A tryptophan sat among the helices of the binding site, beside leucines, a tyrosine and several acidic side chains. It belonged to the target, a hemerythrin-like domain-containing protein from Thioalkalivibrio, and the binder was a nanobody. All structures and binding outcomes here were computed, not measured.

Target sequence: MPYLAWSDELDTHIPELDAQHRVMIEHVNRLAAAASSGSSRQIREAMAALADCVRQHFAFEERVLEMIDFAGLEEHRQTHRNILAELDDYRARLETASPAEAEELVDTLGPWVVEHIRHDDVDFGPTVREWLRDAAPPNDPFRQLVGDS

Starting nanobody: QVQLQESGGGLVQPGGSLRLSCAASGFTLLLYNMSWVRQAPGEGREWVSYISAGRGRTYYADSVKGRFTIARDNVKNTLYLLMDSLKSDDTAVYYCARKFSTLHSRPGHMDFAVWGQGTQVTVSS

Here is the predicted structure of the unmutated complex.
């Protein structure tokens, strides 16, 4: 059984965001498995992959919000910088953690990821969905992120 | 609306048992780190037990270890505290609480985003 399972309450109904959130959850589950294995190498590799995934996801969100001239863009960027700094501290703690400490640290990831996903939907989800329906041209790659409906 | 509602408290004699329930609504209990916390009259709140999101790893304060069991029913979206071998020192209002979803959260830390209303447990002869 995976550590963190997808729940319908996480669905933003913006396909590219949903896909990236699912990939993020996959990386969290891989890190949880690595921590259970006790392998420092697997933990280090899984953590690096997760950190890269988070950075890329944040950059994507910021590009979307910039494109639609979202009023809360700079506040959202600041939140991302704070989260990335928190994640850097987390990586450092995990690097030196004992097996038992690593398991405890991993248990914080699930709720942390869930909270980010839910906050995105509350914060900018409705605005992005509305903009995409009304503004994007049919051949715009960004329009494909909303899907066919 | 996110809510936690405790129940199952009452008057019990020393050595007795109780099961506390905490019904969660507005969120999926499995996705969050949860704790039981208690407060005796005139005292500060004291962490009792913790269960992690997903995997359900459990931790207990030394004062209750071996006597109390935290459990989760994901179908009913309900958290439980099974209390055995109760002592007068266990007399308190018991709260169900959802932890903050930060990377700094720890099982025994008093960092809670959502609280229930509490249920009274009284242990006396």
């Amino acid at each position: 059984m995976p550590y963190l399972a997808w729940s319908d309450e996480l669905d933003t109904h913006i396909p590219e965001l949903d896909a990236q959130h699912r990939v993020m959850i996959e990386h969290v589950n891989r890190l949880a498995a690595a921590a259970s294995s006790g392998s420092s190498r697997q933990i280090r590799e899984a953590m690096a992959a997760l950190a890269d995934c988070v950075r890329q996801h944040f950059a994507f969100e910021e590009r979307v919000l910039e494109m639609i001239d979202f009023a809360g863009l700079e506040e959202h960027r600041q939140t991302h910088r704070n989260i990335l700094a928190e994640l850097d501290d987390y990586r450092a703690r995990l690097e030196t953690a004992s097996p038992a400490e690593a398991e405890e640290l991993v248990d914080t990831l699930g709720p942390w990821v869930v909270e980010h996903i839910r906050h995105d939907d509350v914060d900018f989800g409705p605005t992005v969905r509305e903009w995409l329906r009304d503004a994007a041209p049919p051949n715009d790659p960004f329009r494909q992120l909303v899907g066919d409906s | 609306q996110v809510q936690l509602q405790e129940s199952g408290g009452g008057l019990v004699q020393p050595g007795g048992s109780l099961r506390l329930s905490c019904a969660a609504s507005g969120f999926t209990l499995l996705l969050y780190n949860m704790s039981w916390v208690r407060q005796a009259p005139g005292e500060g709140r004291e962490w009792v037990s913790y269960i992690s999101a997903g995997r359900g790893r459990t931790y207990y304060a030394d004062s209750v270890k071996g006597r109390f069991t935290i459990a989760r029913d994901n179908v009913k979206n309900t958290l439980y505290l099974l209390m055995d071998s109760l002592k007068s020192d266990d007399t308190a209002v018991y709260y169900c609480a959802r932890k903050f979803s930060t990377l700094h959260s720890r099982p025994g830390h008093m960092d809670f985003a959502v609280w229930g209303q509490g249920t009274q447990v009284t242990v006396s002869s």

Residues were numbered sequentially along each chain, without an antibody scheme. Each candidate carried substitutions in the nanobody and was compared with the reference, the best design up to that point.

## Candidate 1

His104Arg, in CDR3, gave a predicted gain and was carried forward. The histidine had rested against target Glu86, whereas the arginine formed a salt bridge with target Asp89. Binder Tyr32 also gained packing and a hydrogen bond with target Glu115. Together, these probably outweighed the arginine's closeness to the like charge of target Arg93.

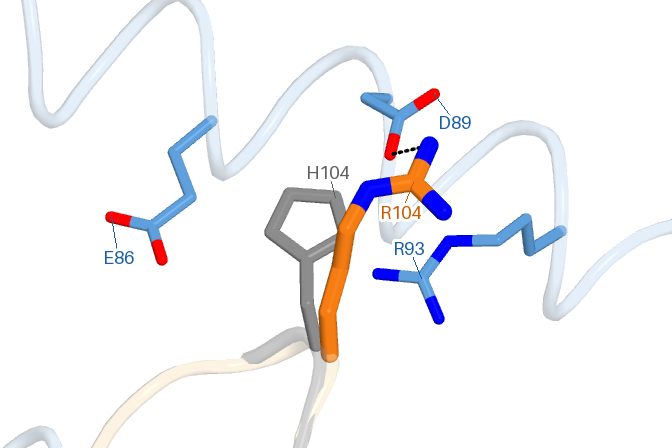
His104Arg near target Glu86, Asp89 and Arg93, with the old side chain gray, the new one orange and target residues blue. Each close-up shows one of several predicted models, with close polar atoms joined by dashes; a bond that most other predictions lack is treated as absent in the text.

## Candidate 2

With Leu31Tyr, in CDR1, predicted affinity rose, and this candidate became the reference. Tyrosine kept the leucine's contacts with target Glu9 and Val114 and also reached Leu4 and Leu10. It hydrogen-bonded to target Ser7 and to the backbone of Ala5 and Ser7, suggesting that a large ring with a polar tip suited this junction of loop and helix.

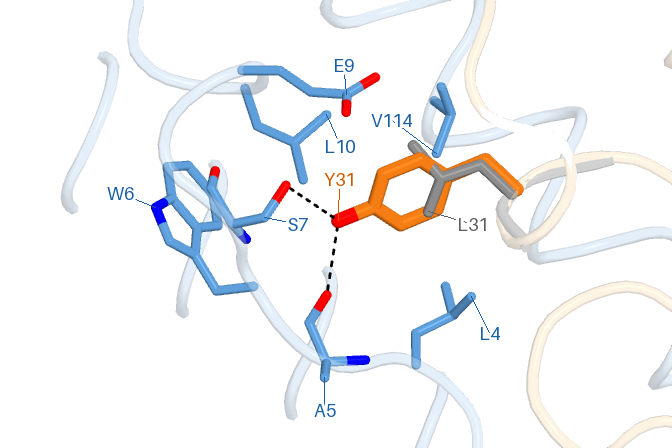
Leu31Tyr among target Leu4, Ala5, Ser7, Glu9, Leu10 and Val114.

## Candidate 3

Arg55Glu/Arg57Lys, in CDR2, caused a large predicted loss. Both arginines had formed salt bridges with target Asp107, and Arg55 had also paired with target Glu103. The variant could not be placed reliably. A glutamate facing these acids was plausibly repelled, although neither substitution was tested alone.

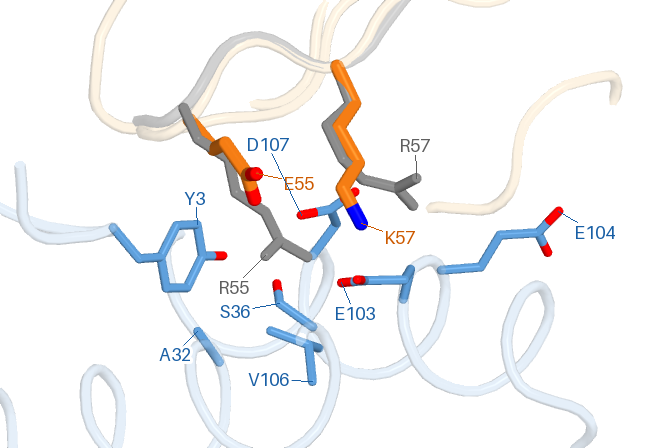
Arg55Glu/Arg57Lys laid onto the reference pose, near target Tyr3, Glu103 and Asp107.

## Candidate 4

Leu30Gly left predicted affinity about the same, and the reference stood. Neither residue at this CDR1 position made a lasting contact with the target, which probably made the side chain dispensable.

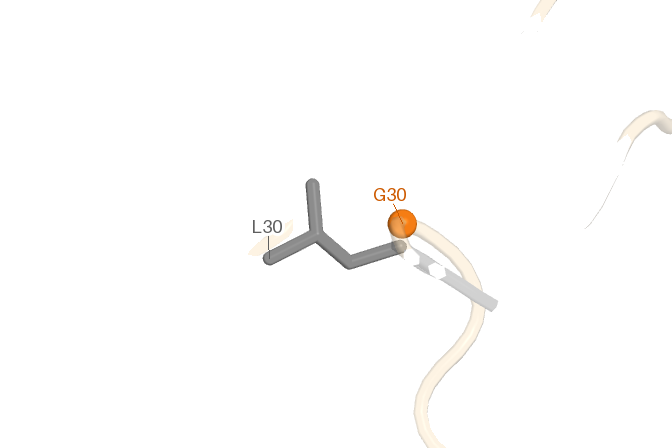
Leu30Gly, with no target residue near enough to draw.

## Candidate 5

Leu103Gln made the nanobody far less likely to bind, by the model. This CDR3 leucine had nestled among target Glu86, Leu87, Tyr90, Thr108, Leu109 and Trp112, with its backbone hydrogen-bonded to Arg93. No dependable complex emerged with glutamine, probably because a polar amide was costly to bury in such a hydrophobic pocket.

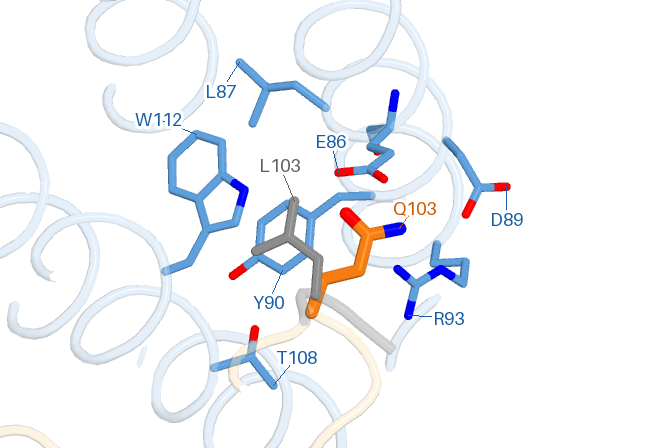
Leu103Gln superimposed on the reference pose, among target Leu87, Tyr90, Thr108 and Trp112.

## Candidate 6

The modelled interface deteriorated with Tyr59His/Ser105Phe. In CDR2, the histidine lost the tyrosine's faint contact with target Glu104 and Asp107. In CDR3, the serine had only grazed target Thr108, while phenylalanine lay against both Thr108 and Asp107.

Binder Tyr50 gained a hydrogen bond to target Asp107, but binder Leu103 lost contact with target Leu109, and binder Arg106 lost its salt bridge to target Glu104. The bulky ring may have shifted CDR3, though the effects of the two substitutions could not be separated.

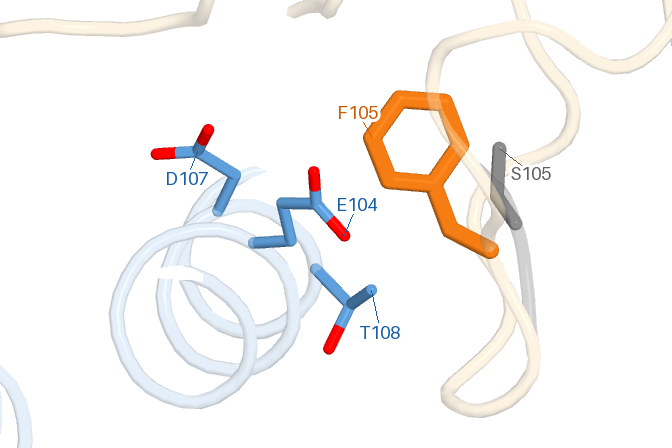
Ser105Phe beside target Glu104, Asp107 and Thr108.

## Candidate 7

His109Asp was predicted to make little difference to binding and was not kept. This CDR3 position had no stable partner on the target before or after, so the added charge apparently lay too far from the acidic surface to matter.

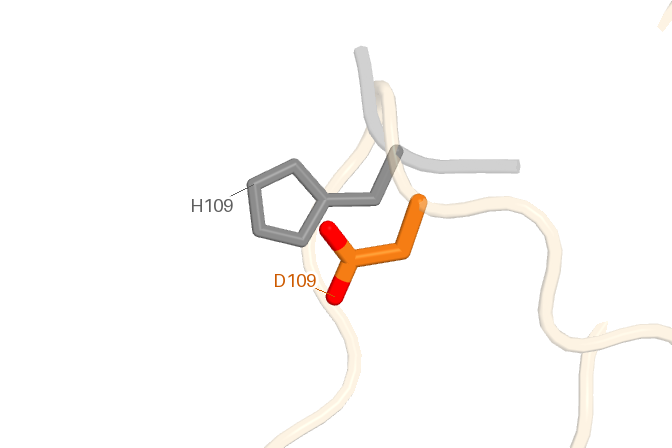
His109Asp, with no target residue within drawing range.

## Candidate 8

Predicted affinity held roughly level with Arg57Asn, and the reference kept its arginine. That CDR2 side chain had touched target Glu103 and formed a salt bridge with Asp107. Asparagine instead packed against Asp107 and hydrogen-bonded to it, so a neutral donor seemed an adequate replacement for the charge.

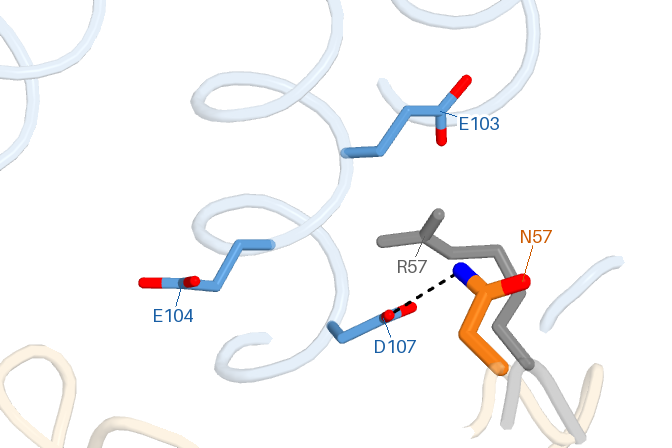
Arg57Asn near target Glu103, Glu104 and Asp107.

## Candidate 9

Leu103Asp/Arg106Met was predicted to impair binding severely. The pair removed both the leucine in the pocket by target Trp112 and the salt bridge to target Glu104, and the model found no convincing arrangement of the complex. A penalty for burying aspartate would agree with the glutamine result, but the methionine's share remained unknown.

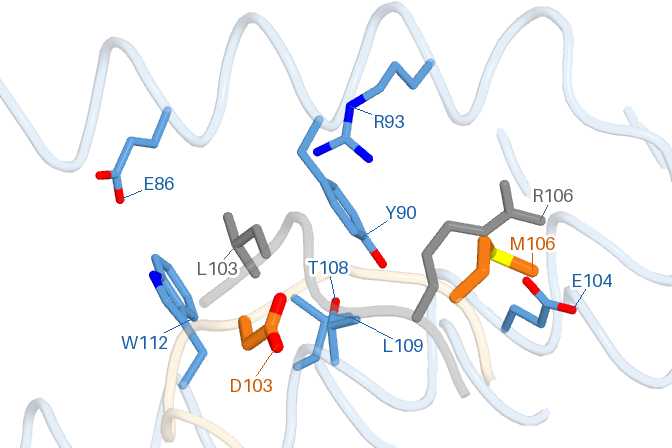
Leu103Asp/Arg106Met laid onto the reference pose, near target Tyr90, Glu104, Leu109 and Trp112.

## Candidate 10

Predicted affinity fell steeply with Arg104Pro. The arginine had paired with target Asp89, and the variant had no trustworthy placement. Because histidine had supported a complex without that salt bridge, proline probably did further harm by constraining the CDR3 backbone next to binder Leu103.

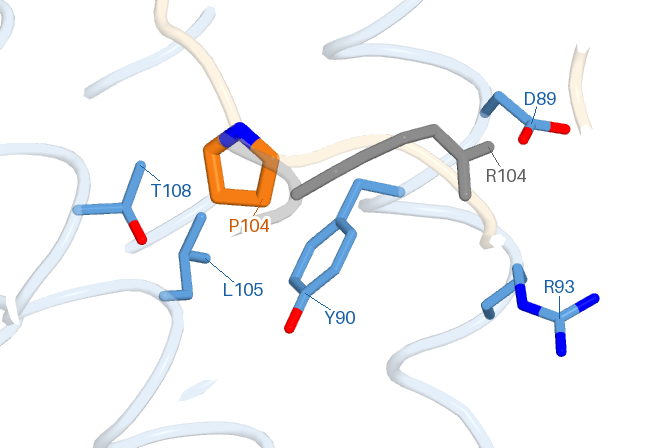
Arg104Pro near target Asp89, Tyr90 and Arg93.

## Candidate 11

Gly54Asp/Ser101Gly brought a large predicted loss. The CDR2 glycine had brushed target Tyr3, and the CDR3 serine had lain against target Pro111 and Glu115. The new complex was too uncertain to interpret. Added negative charge near an acidic surface, a looser CDR3, or both could have been responsible.

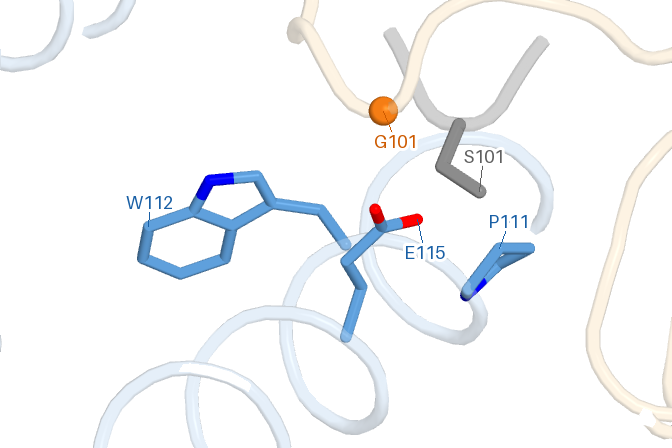
Ser101Gly beside target Pro111, Trp112 and Glu115.

## Candidate 12

With Ser101Ile, the nanobody was about as likely to bind as the reference, by the model, and the substitution was not retained. Isoleucine kept the serine's contacts and added target Trp112, while binder Arg57 gained a salt bridge to target Glu103. There appeared to be room for a larger side chain, but the contacts did not explain why it brought no benefit.

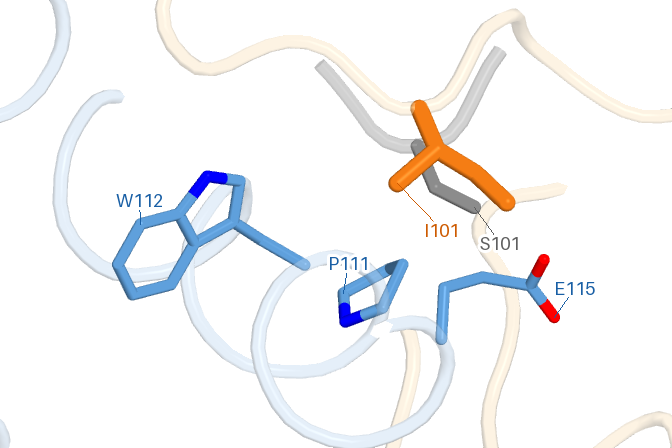
Ser101Ile beside target Pro111, Trp112 and Glu115.

## Candidate 13

The modelled interface deteriorated sharply with Tyr31Pro/Gly54Glu, and no reliable binding geometry remained. Proline removed the ring that had hydrogen-bonded to the target's N-terminal loop, while glutamate put a charge where glycine had skimmed target Tyr3. Either could have contributed, and proline may also have distorted CDR1.

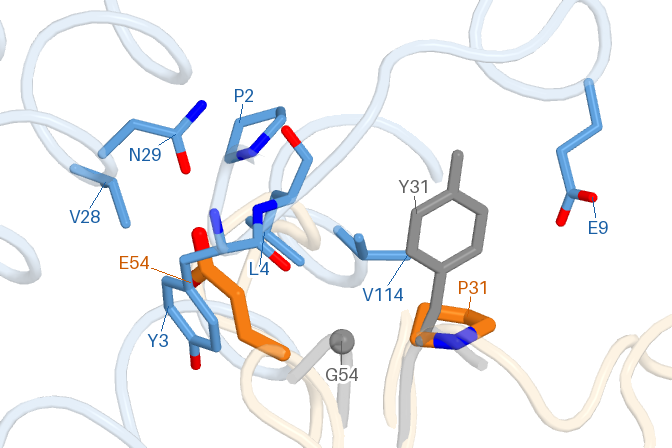
Tyr31Pro/Gly54Glu superimposed on the reference pose, near target Tyr3, Leu4, Glu9 and Val114.

## Candidate 14

Tyr31Ala/Arg55Lys was predicted to impair binding greatly. Of the tyrosine's partners, alanine retained only target Val114. Lysine hydrogen-bonded to target Ser36 in place of the arginine's contacts with Tyr3, Glu103 and Asp107, so keeping the charge did not preserve the salt bridges.

Among other shifts, binder Asn33 lost its hydrogen bond to the target Asp107 backbone, and binder Arg57 gained a salt bridge to target Glu103. Both CDR1 and CDR2 seemed to have lost grip, in unknown proportions.

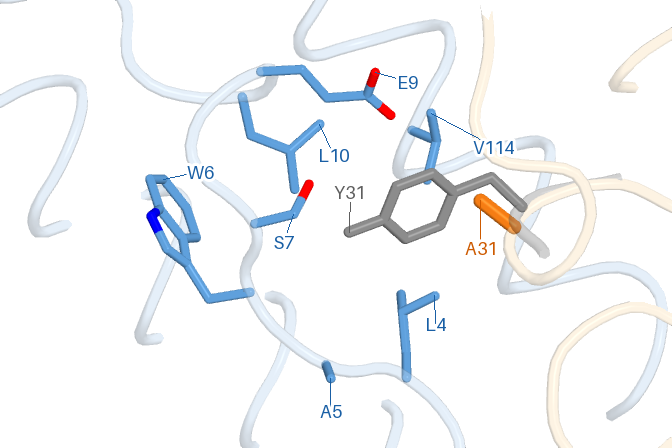
Tyr31Ala among target Leu4, Ser7, Glu9, Leu10 and Val114.

## Candidate 15

Gly54Tyr produced no clear predicted gain or loss, so the reference stayed. Where glycine had scarcely reached target Tyr3, tyrosine packed against Tyr3, Leu4 and Gly110. Binder Tyr31 gained a hydrogen bond to target Glu9 but lost its contact with Leu4 and its bonds to the Ala5 and Ser7 backbone. The two rings may have competed for the same loop.

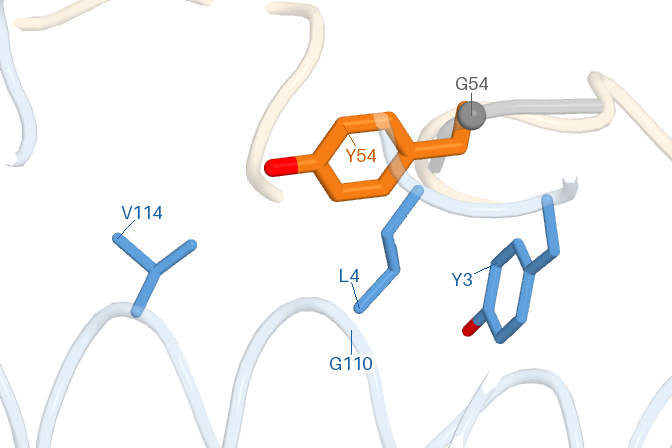
Gly54Tyr near target Tyr3, Leu4, Gly110 and Val114.

## Candidate 16

Phe100Lys/Ser101Ala improved the modelled interface and became the reference. Neither phenylalanine nor lysine at position 100 held a steady contact, and alanine rested on target Pro111 and Glu115 as serine had. The contacts therefore did not explain the gain. Long-range attraction between lysine and the acidic target was possible, as was easier burial of alanine, but neither substitution was isolated.

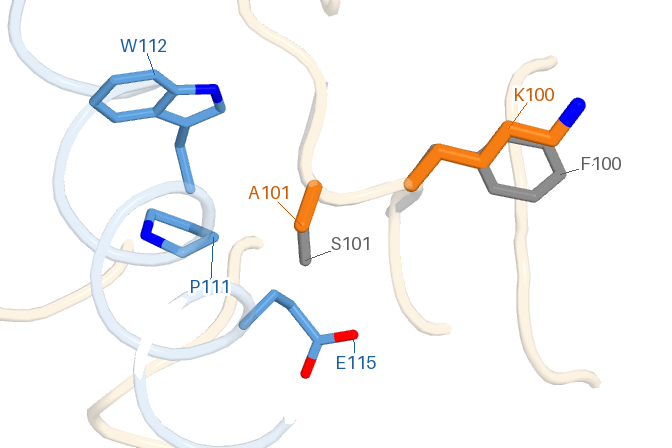
Phe100Lys/Ser101Ala with target Pro111, Trp112 and Glu115.

## The final design

Candidate 16 was the best overall, carrying Leu31Tyr/Phe100Lys/Ser101Ala/His104Arg. By the model, it was far more likely to bind than the starting nanobody, and its interface was predicted with confidence.

Final sequence: QVQLQESGGGLVQPGGSLRLSCAASGFTLLYYNMSWVRQAPGEGREWVSYISAGRGRTYYADSVKGRFTIARDNVKNTLYLLMDSLKSDDTAVYYCARKKATLRSRPGHMDFAVWGQGTQVTVSS

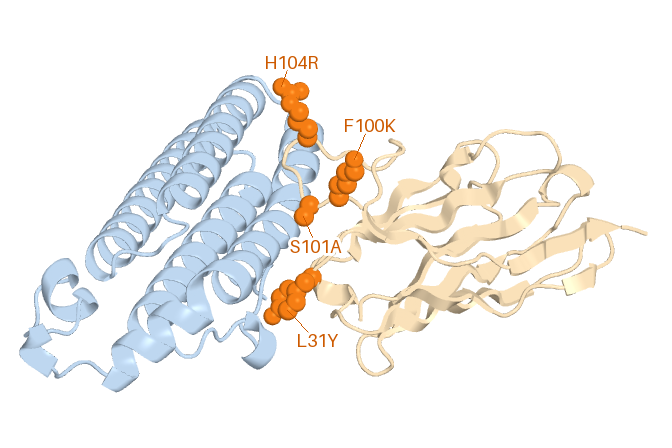
The final complex, with the target pale blue, the nanobody pale orange and side chains that differ from the start as orange spheres.

## What the predictions favored

The predictions favored a binder anchored through all three CDRs. In CDR3, that meant a hydrophobic leucine at 103 in the pocket lined by target Tyr90 and Trp112, with arginines at 104 and 106 facing target Asp89 and Glu104. In CDR1, tyrosine at 31 combined packing with hydrogen bonds to the target's N-terminal loop. In CDR2, arginine at 55 paired with target Glu103 and Asp107, while 57 accepted either arginine or asparagine. Lysine at 100 and alanine at 101 were favored as a pair, and the single substitutions at 30, 54, 101 and 109 changed little.

The predictions argued most directly against a polar side chain at binder position 103 and proline at 104. Acids at 54 or 55, loss of the ring at 31 and bulk at 105 also looked worth avoiding, although each was seen only alongside another substitution.